# Side-chain replacements in a nanobody against a bacterial four helix bundle protein

Our target is a bacterial four helix bundle protein.

Target sequence: MKINKLEDIEAWQRARKLVQEIYRITARDGFSKDFGLRDQIRRAAVSIMSSIAEGFGRRSNREFANFLNYSHGSTAEVQSHFYVALDQSYIEKKTFNSLYKQCDEISRMVLSLSKYLRKK

Starting nanobody, numbered sequentially along the chain: QVQLQESGGGLVQPGGSLRLSCAASGDISKFLLMGWYRQSPGKQRELVATIFSNGRTFHVYSVKGRFTISRENAKNAWYLQMNSLKPEDTGVYYCHAWRIGSPDSWGQGTQVTVSS

Every structure here, and every shift toward stronger or weaker binding, is a computed prediction that no measurement has confirmed.

## 1. L33->V

We begin in the binder's CDR1, where L33 rests against the target's W12. With valine there, the variant is expected to be a much weaker binder, so the starting design remains our template. No reliable bound arrangement emerges. Valine is a carbon shorter and branches closer to the backbone, so it may fail to reach the tryptophan.

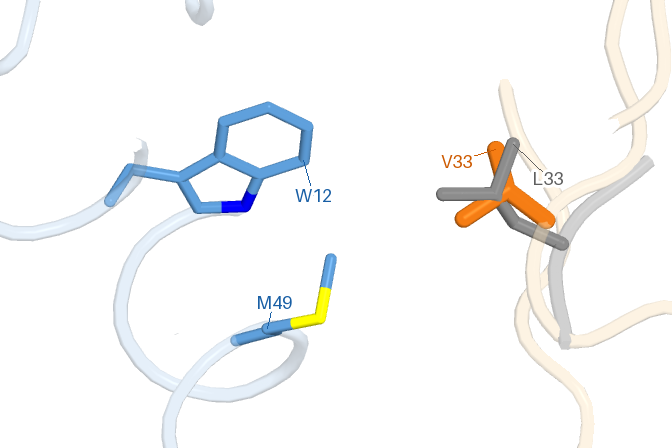
L33->V near target W12 and M49, with the old side chain in gray, the new one in orange and target residues in blue. In every panel, a dashed line is a polar contact in that particular model; only those that persist from model to model count as bonds in the text.

## 2. L32->I

Next door, the binder's L32 leans on target Y23. We make it isoleucine, and the prediction is a much stronger binder, which becomes the template. I32 keeps Y23 and adds target V46, while the binder's I100 gains target V19. Leucine and isoleucine are isomers, so the benefit probably comes from how the branch fits this hydrophobic patch.

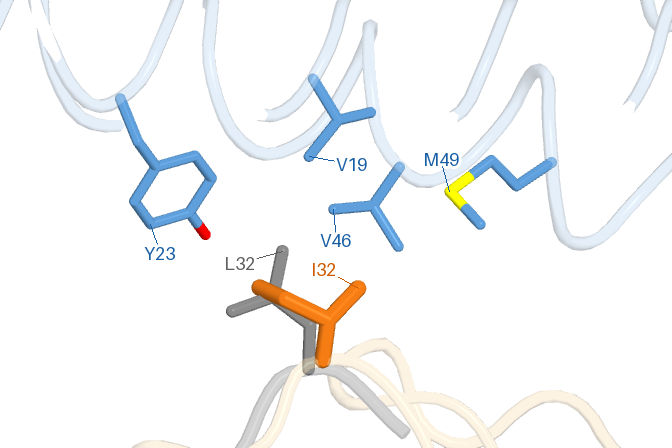
L32->I with target V19, Y23, V46 and M49.

## 3. L33->S

Now we put serine in place of the binder's L33, the partner of target W12. We expect a much weaker binder and keep the leucine. Serine makes no lasting contact with the target, and the binder's R56 loses its hydrogen bond to target S51. A small polar group is probably poor cover for an aromatic ring.

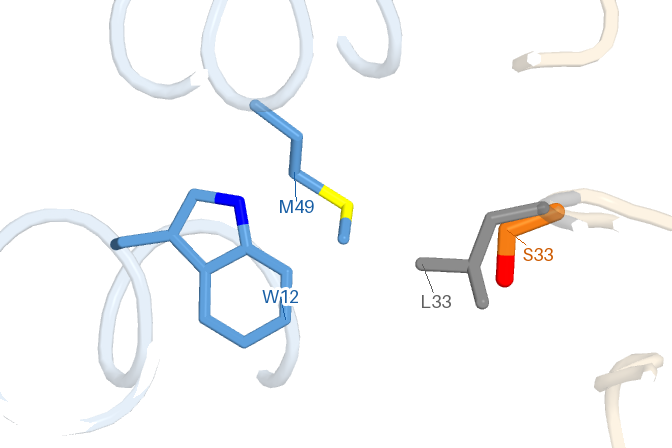
L33->S with target W12 and M49.

## 4. H59->T

In the binder's CDR2, H59 only grazes target G57. With threonine, the variant is expected to bind about as well as the template, which stays unchanged. T59 is just as marginal a neighbor of G57, suggesting that this side chain contributes little.

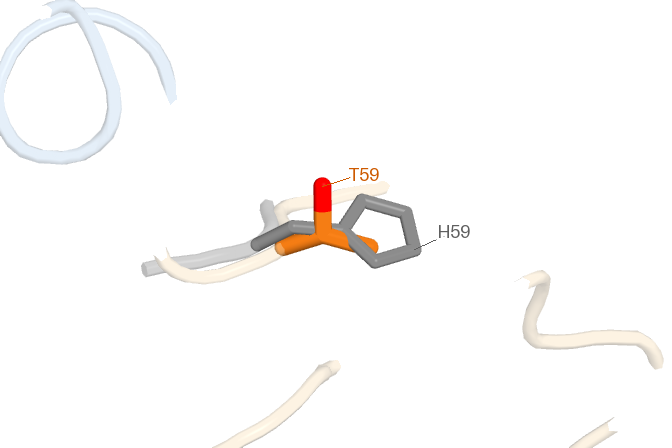
H59->T, with no target residue near enough to be drawn.

## 5. F52->G

The binder's F52, also in CDR2, lies across target M49, S50 and A53. What if we replace it with glycine? The variant is expected to be a much weaker binder, and we set it aside. It has no dependable placement on the target. Removing the ring presumably leaves a gap in the interface, and glycine may also loosen the backbone.

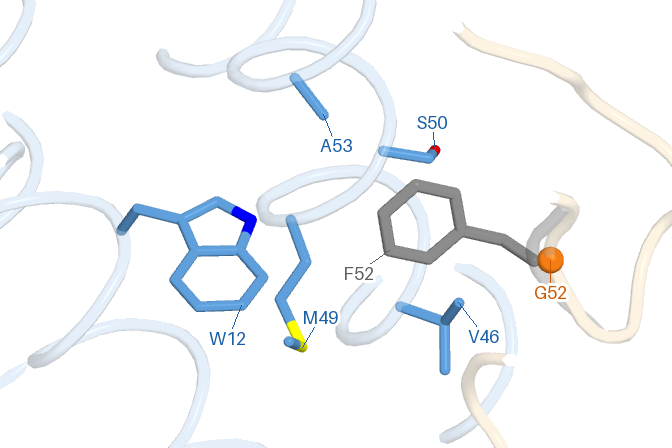
F52->G laid onto the template's pose, with target W12, V46, M49, S50 and A53.

## 6. D104->N

In CDR3, the binder's D104 forms a salt bridge with target R16. Asparagine gives what is predicted to be a much weaker binder, so aspartate stays. N104 still makes a hydrogen bond to R16. Because the side chains are nearly the same shape, the negative charge is likely what matters.

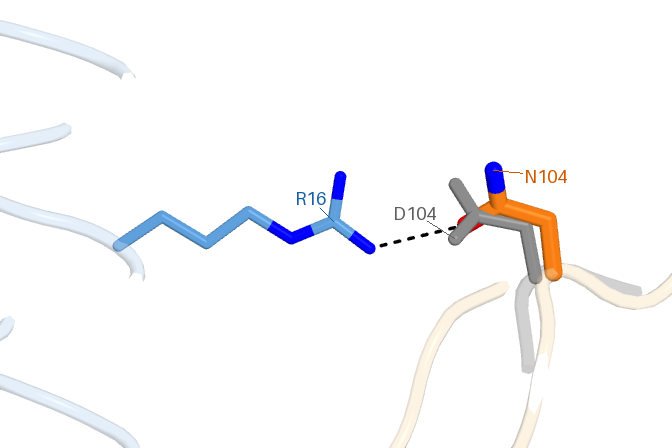
D104->N with target R16.

## 7. N54->D

Here we make the opposite exchange at the binder's N54, which forms a hydrogen bond with target S50. This variant is expected to be a stronger binder, and it takes over as template, carrying I32 and D54.

The aspartate keeps the S50 bond and also touches target V46. Nearby, the binder's R56 gains a hydrogen bond to target S47 and settles against target E54 and Y70. One reading is that the new negative charge helps position that arginine.

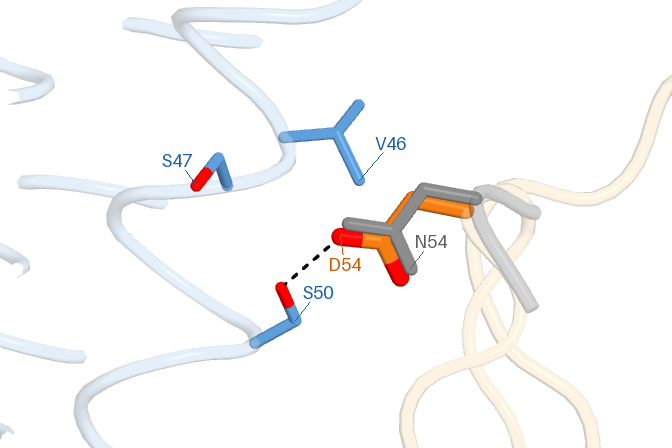
N54->D with target V46, S47 and S50.

## 8. F52->L

Back to the binder's F52, which in this template meets target W12, M49, S50 and A53. This time we try leucine. A much weaker binder is expected, and F52 stays.

L52 touches target V46, M49 and S50 but misses W12 and A53. The binder's I32 also loses V46, and its R56 no longer lies against target E54 and Y70. Hydrophobicity alone seems insufficient; the site appears to need the breadth of a ring.

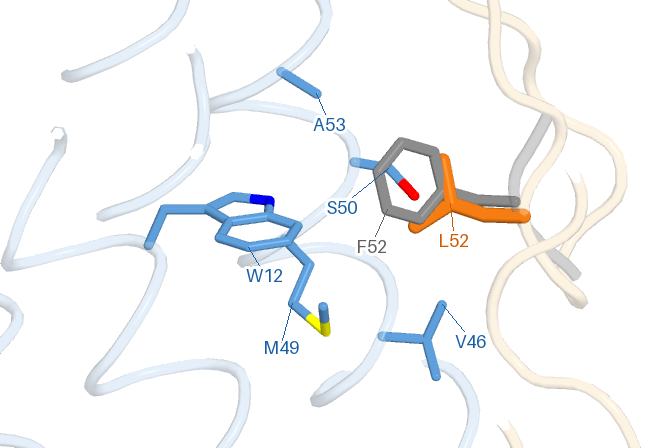
F52->L with target W12, V46, M49, S50 and A53.

## 9. F58->H

Another CDR2 ring, the binder's F58, covers target A53, F56 and G57. As histidine, it yields a variant expected to be a weaker binder, which we leave behind. H58 keeps A53 and F56, trades G57 for target L6, and makes a hydrogen bond to the A53 backbone. That bond may not repay the cost of burying a polar ring on a largely nonpolar surface.

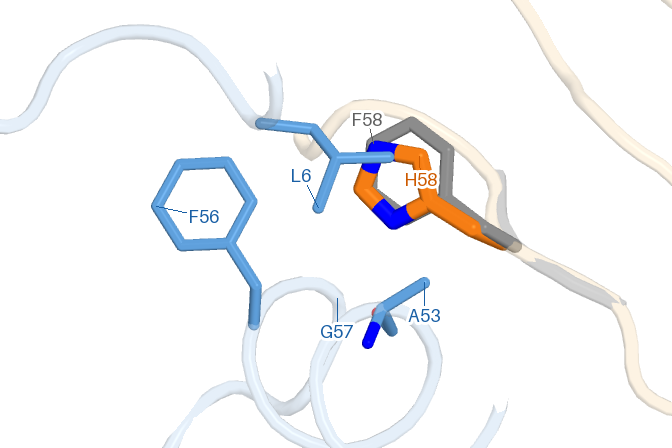
F58->H with target L6, A53, F56 and G57.

## 10. L33->W

We return to the binder's L33, against target W12, and substitute tryptophan. Again the prediction is a much weaker binder, so the template stands.

W33 touches target W12, R16 and M49, but the binder's W98 loses M49 and its R56 loses target Y70. The big ring may be crowding its neighbors. With valine and serine also disfavored, this space seems to be about the size of a leucine.

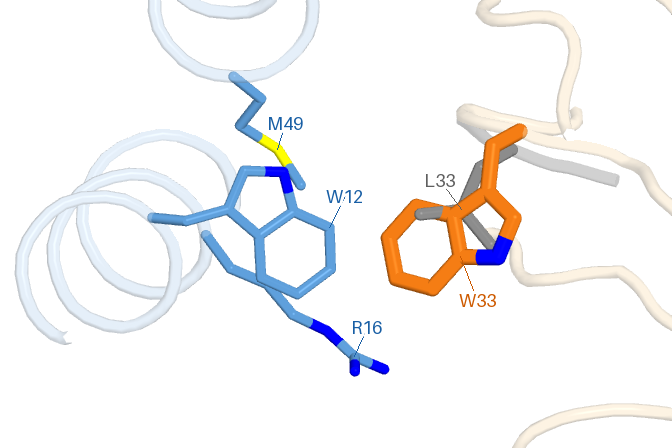
L33->W with target W12, R16 and M49.

## 11. W98->E

The binder's W98, in CDR3, spreads over target R16, Q20 and M49. We replace it with glutamate. The result is expected to be a much weaker binder and goes no further. The modelling finds no convincing way for it to sit on the target. Glutamate could in principle pair with R16, but that apparently cannot make up for losing the broad ring.

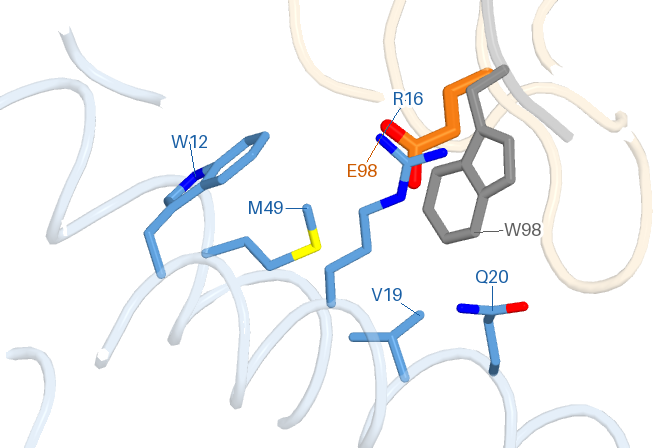
W98->E laid onto the template's pose, with target W12, R16, V19, Q20 and M49.

## 12. I32->L

The binder's I32 now nestles among target V19, Y23 and V46. Suppose we restore the original leucine. We expect a much weaker binder, so I32 is retained. Leucine reaches Y23 and V46 but not V19, and the binder's R56 loses target Y70. This agrees with our second variant: isoleucine's shape seems to fit better, with or without the binder's D54.

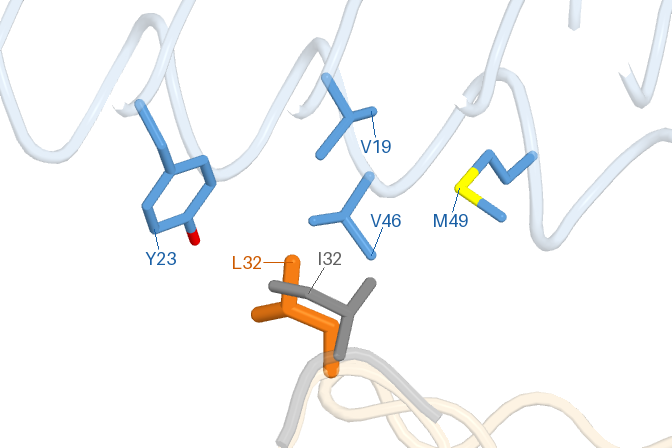
I32->L with target V19, Y23, V46 and M49.

## 13. I100->L

We make the same exchange in CDR3, where the binder's I100 contacts target V19, Q20 and Y23. This variant, too, is expected to be a much weaker binder and is dropped.

L100 keeps Q20 and Y23 but loses V19. The binder's I32 loses target V46, although its F58 gains target L6. Leucine may sit awkwardly here and disturb the surrounding packing, but these small shifts do not fully explain so large an effect.

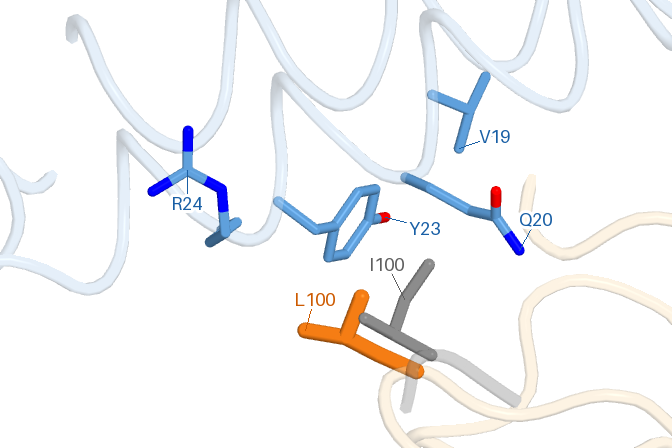
I100->L with target V19, Q20, Y23 and R24.

## 14. W98->F

Next, phenylalanine replaces the binder's W98 over target R16, Q20 and M49. A weaker binder is predicted, though the penalty is milder than with glutamate, and we keep tryptophan. F98 holds R16 and Q20 but falls short of M49. The binder's I32 and R56 also lose target V46 and Y70, respectively. It seems an aromatic ring does part of the job, and the larger one does more.

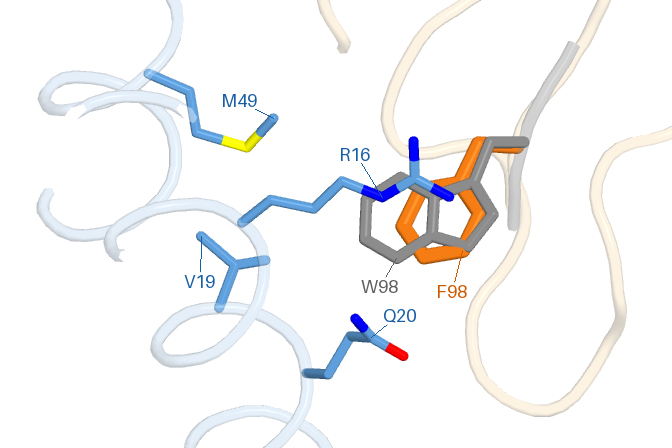
W98->F with target R16, V19, Q20 and M49.

## 15. R56->N

The binder's R56 makes a salt bridge with target E54 and a hydrogen bond to target S47, and it runs along target S50, S51 and Y70. With asparagine, the variant is expected to be a much weaker binder, so the template is unchanged.

N56 reaches only S50, which it touches and hydrogen-bonds, and the binder's I32 loses target V46. Both length and charge probably matter, though this replacement cannot separate them.

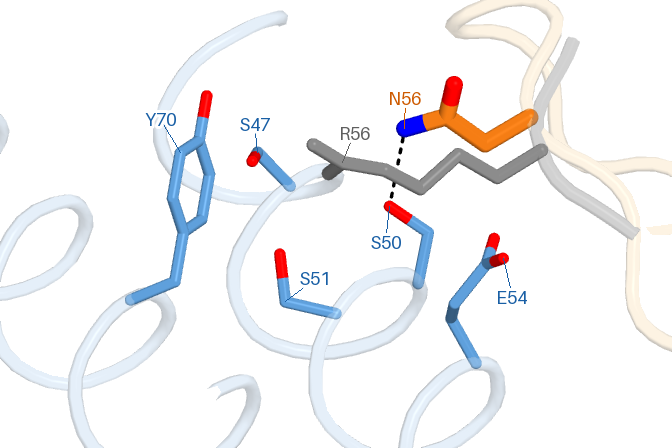
R56->N with target S47, S50, S51, E54 and Y70.

## 16. I100->P

We revisit the binder's I100, beside target V19, Q20 and Y23, now with proline. The variant is expected to be a stronger binder and becomes the template, adding P100 to I32 and D54.

P100 itself touches only Y23, but the binder's W98 picks up target V19 and its F58 gains target L6. Leucine also gave up V19 and fared poorly, so direct contacts are not the whole story. Proline may hold CDR3 in a favorable shape while leaving room for W98.

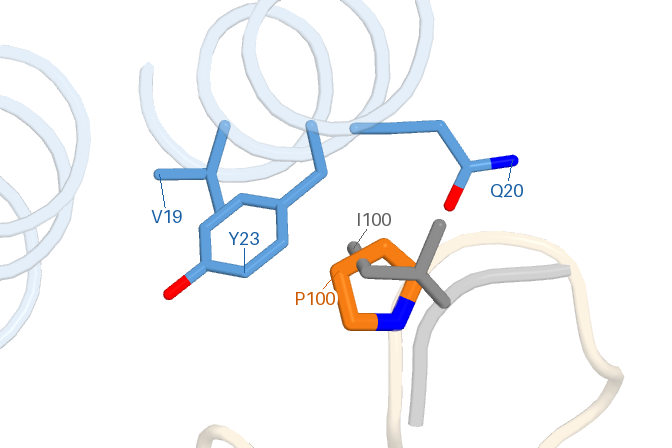
I100->P with target V19, Q20 and Y23.

## 17. L33->G

Now glycine takes the place of the binder's L33, against target W12. We expect a much weaker binder, and leucine stays.

G33 has no persistent target contact. The binder's P100 gains target Q20, but its R56 loses hydrogen bonds to target S47 and S50, along with its packing against S51. Emptying this space seems to unsettle CDR2 as well.

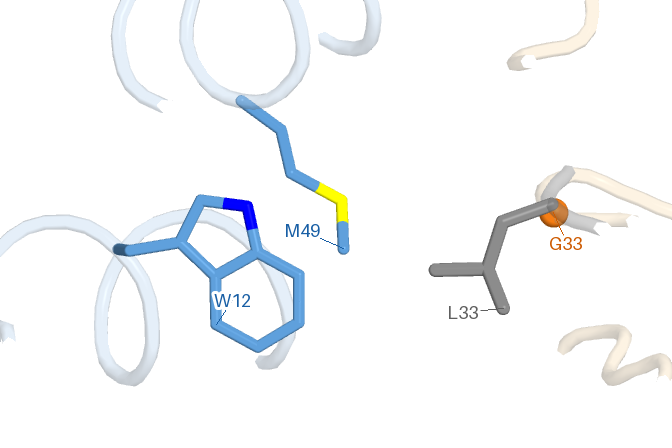
L33->G with target W12 and M49.

## 18. G101->P

The binder's G101 makes a backbone hydrogen bond with target Q20. With proline here, the variant is expected to be neither a stronger nor a weaker binder, so we keep the template. The backbone bond survives, while the binder's L33 loses target W12. Any gain in loop rigidity may be offset by that loss.

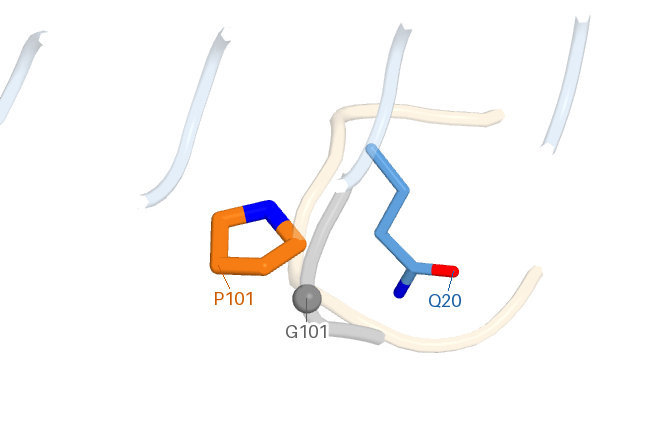
G101->P with target Q20.

## What the predictions favor against this target

Our best design is variant 16, which carries L32->I, N54->D and I100->P and is expected to be a much stronger binder than the starting nanobody. Its interface is modelled with confidence.

Final sequence: QVQLQESGGGLVQPGGSLRLSCAASGDISKFILMGWYRQSPGKQRELVATIFSDGRTFHVYSVKGRFTISRENAKNAWYLQMNSLKPEDTGVYYCHAWRPGSPDSWGQGTQVTVSS

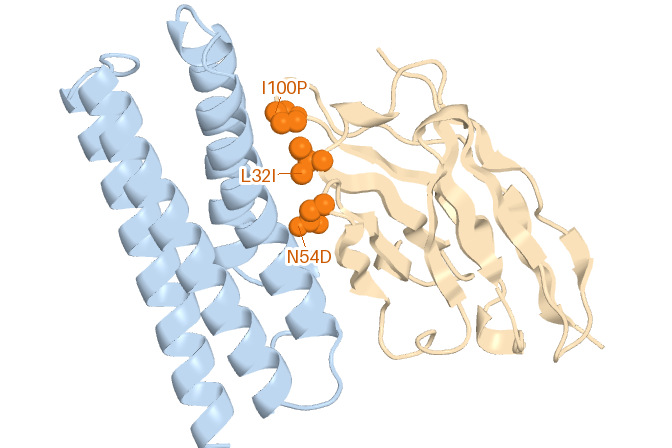
The whole final complex, with the target in pale blue, the binder in pale orange and the side chains that differ from the start as orange spheres.

So what does this target want? First, the predictions favor closely fitted hydrophobic side chains on its helices. On the binder, that means isoleucine at 32 against target Y23 and V46, and leucine at 33 against target W12. It also means broad rings: F52 over target W12, M49, S50 and A53, F58 over target L6, A53, F56 and G57, and W98 over target R16, V19, Q20 and M49. Proline is preferred at binder position 100, beside target Y23.

Second, they favor well-placed charges. The binder's D104 pairs with target R16, its R56 pairs with target E54 while bonding to the nearby serines, and its D54 bonds to target S50.

Binder positions 59 and 101 tolerate the replacements tried. The framework's Y37, L47, Y61 and K64 also meet the target, with K64 close to the like-charged target R58, but none of them is varied here.

The predictions argue against shrinking or enlarging the binder's L33, putting leucine at 32 or 100, making the rings smaller or more polar, and swapping its R56 or D104 for a neutral amide. Here, a new contact counts for little if the replacement spoils the fit around it.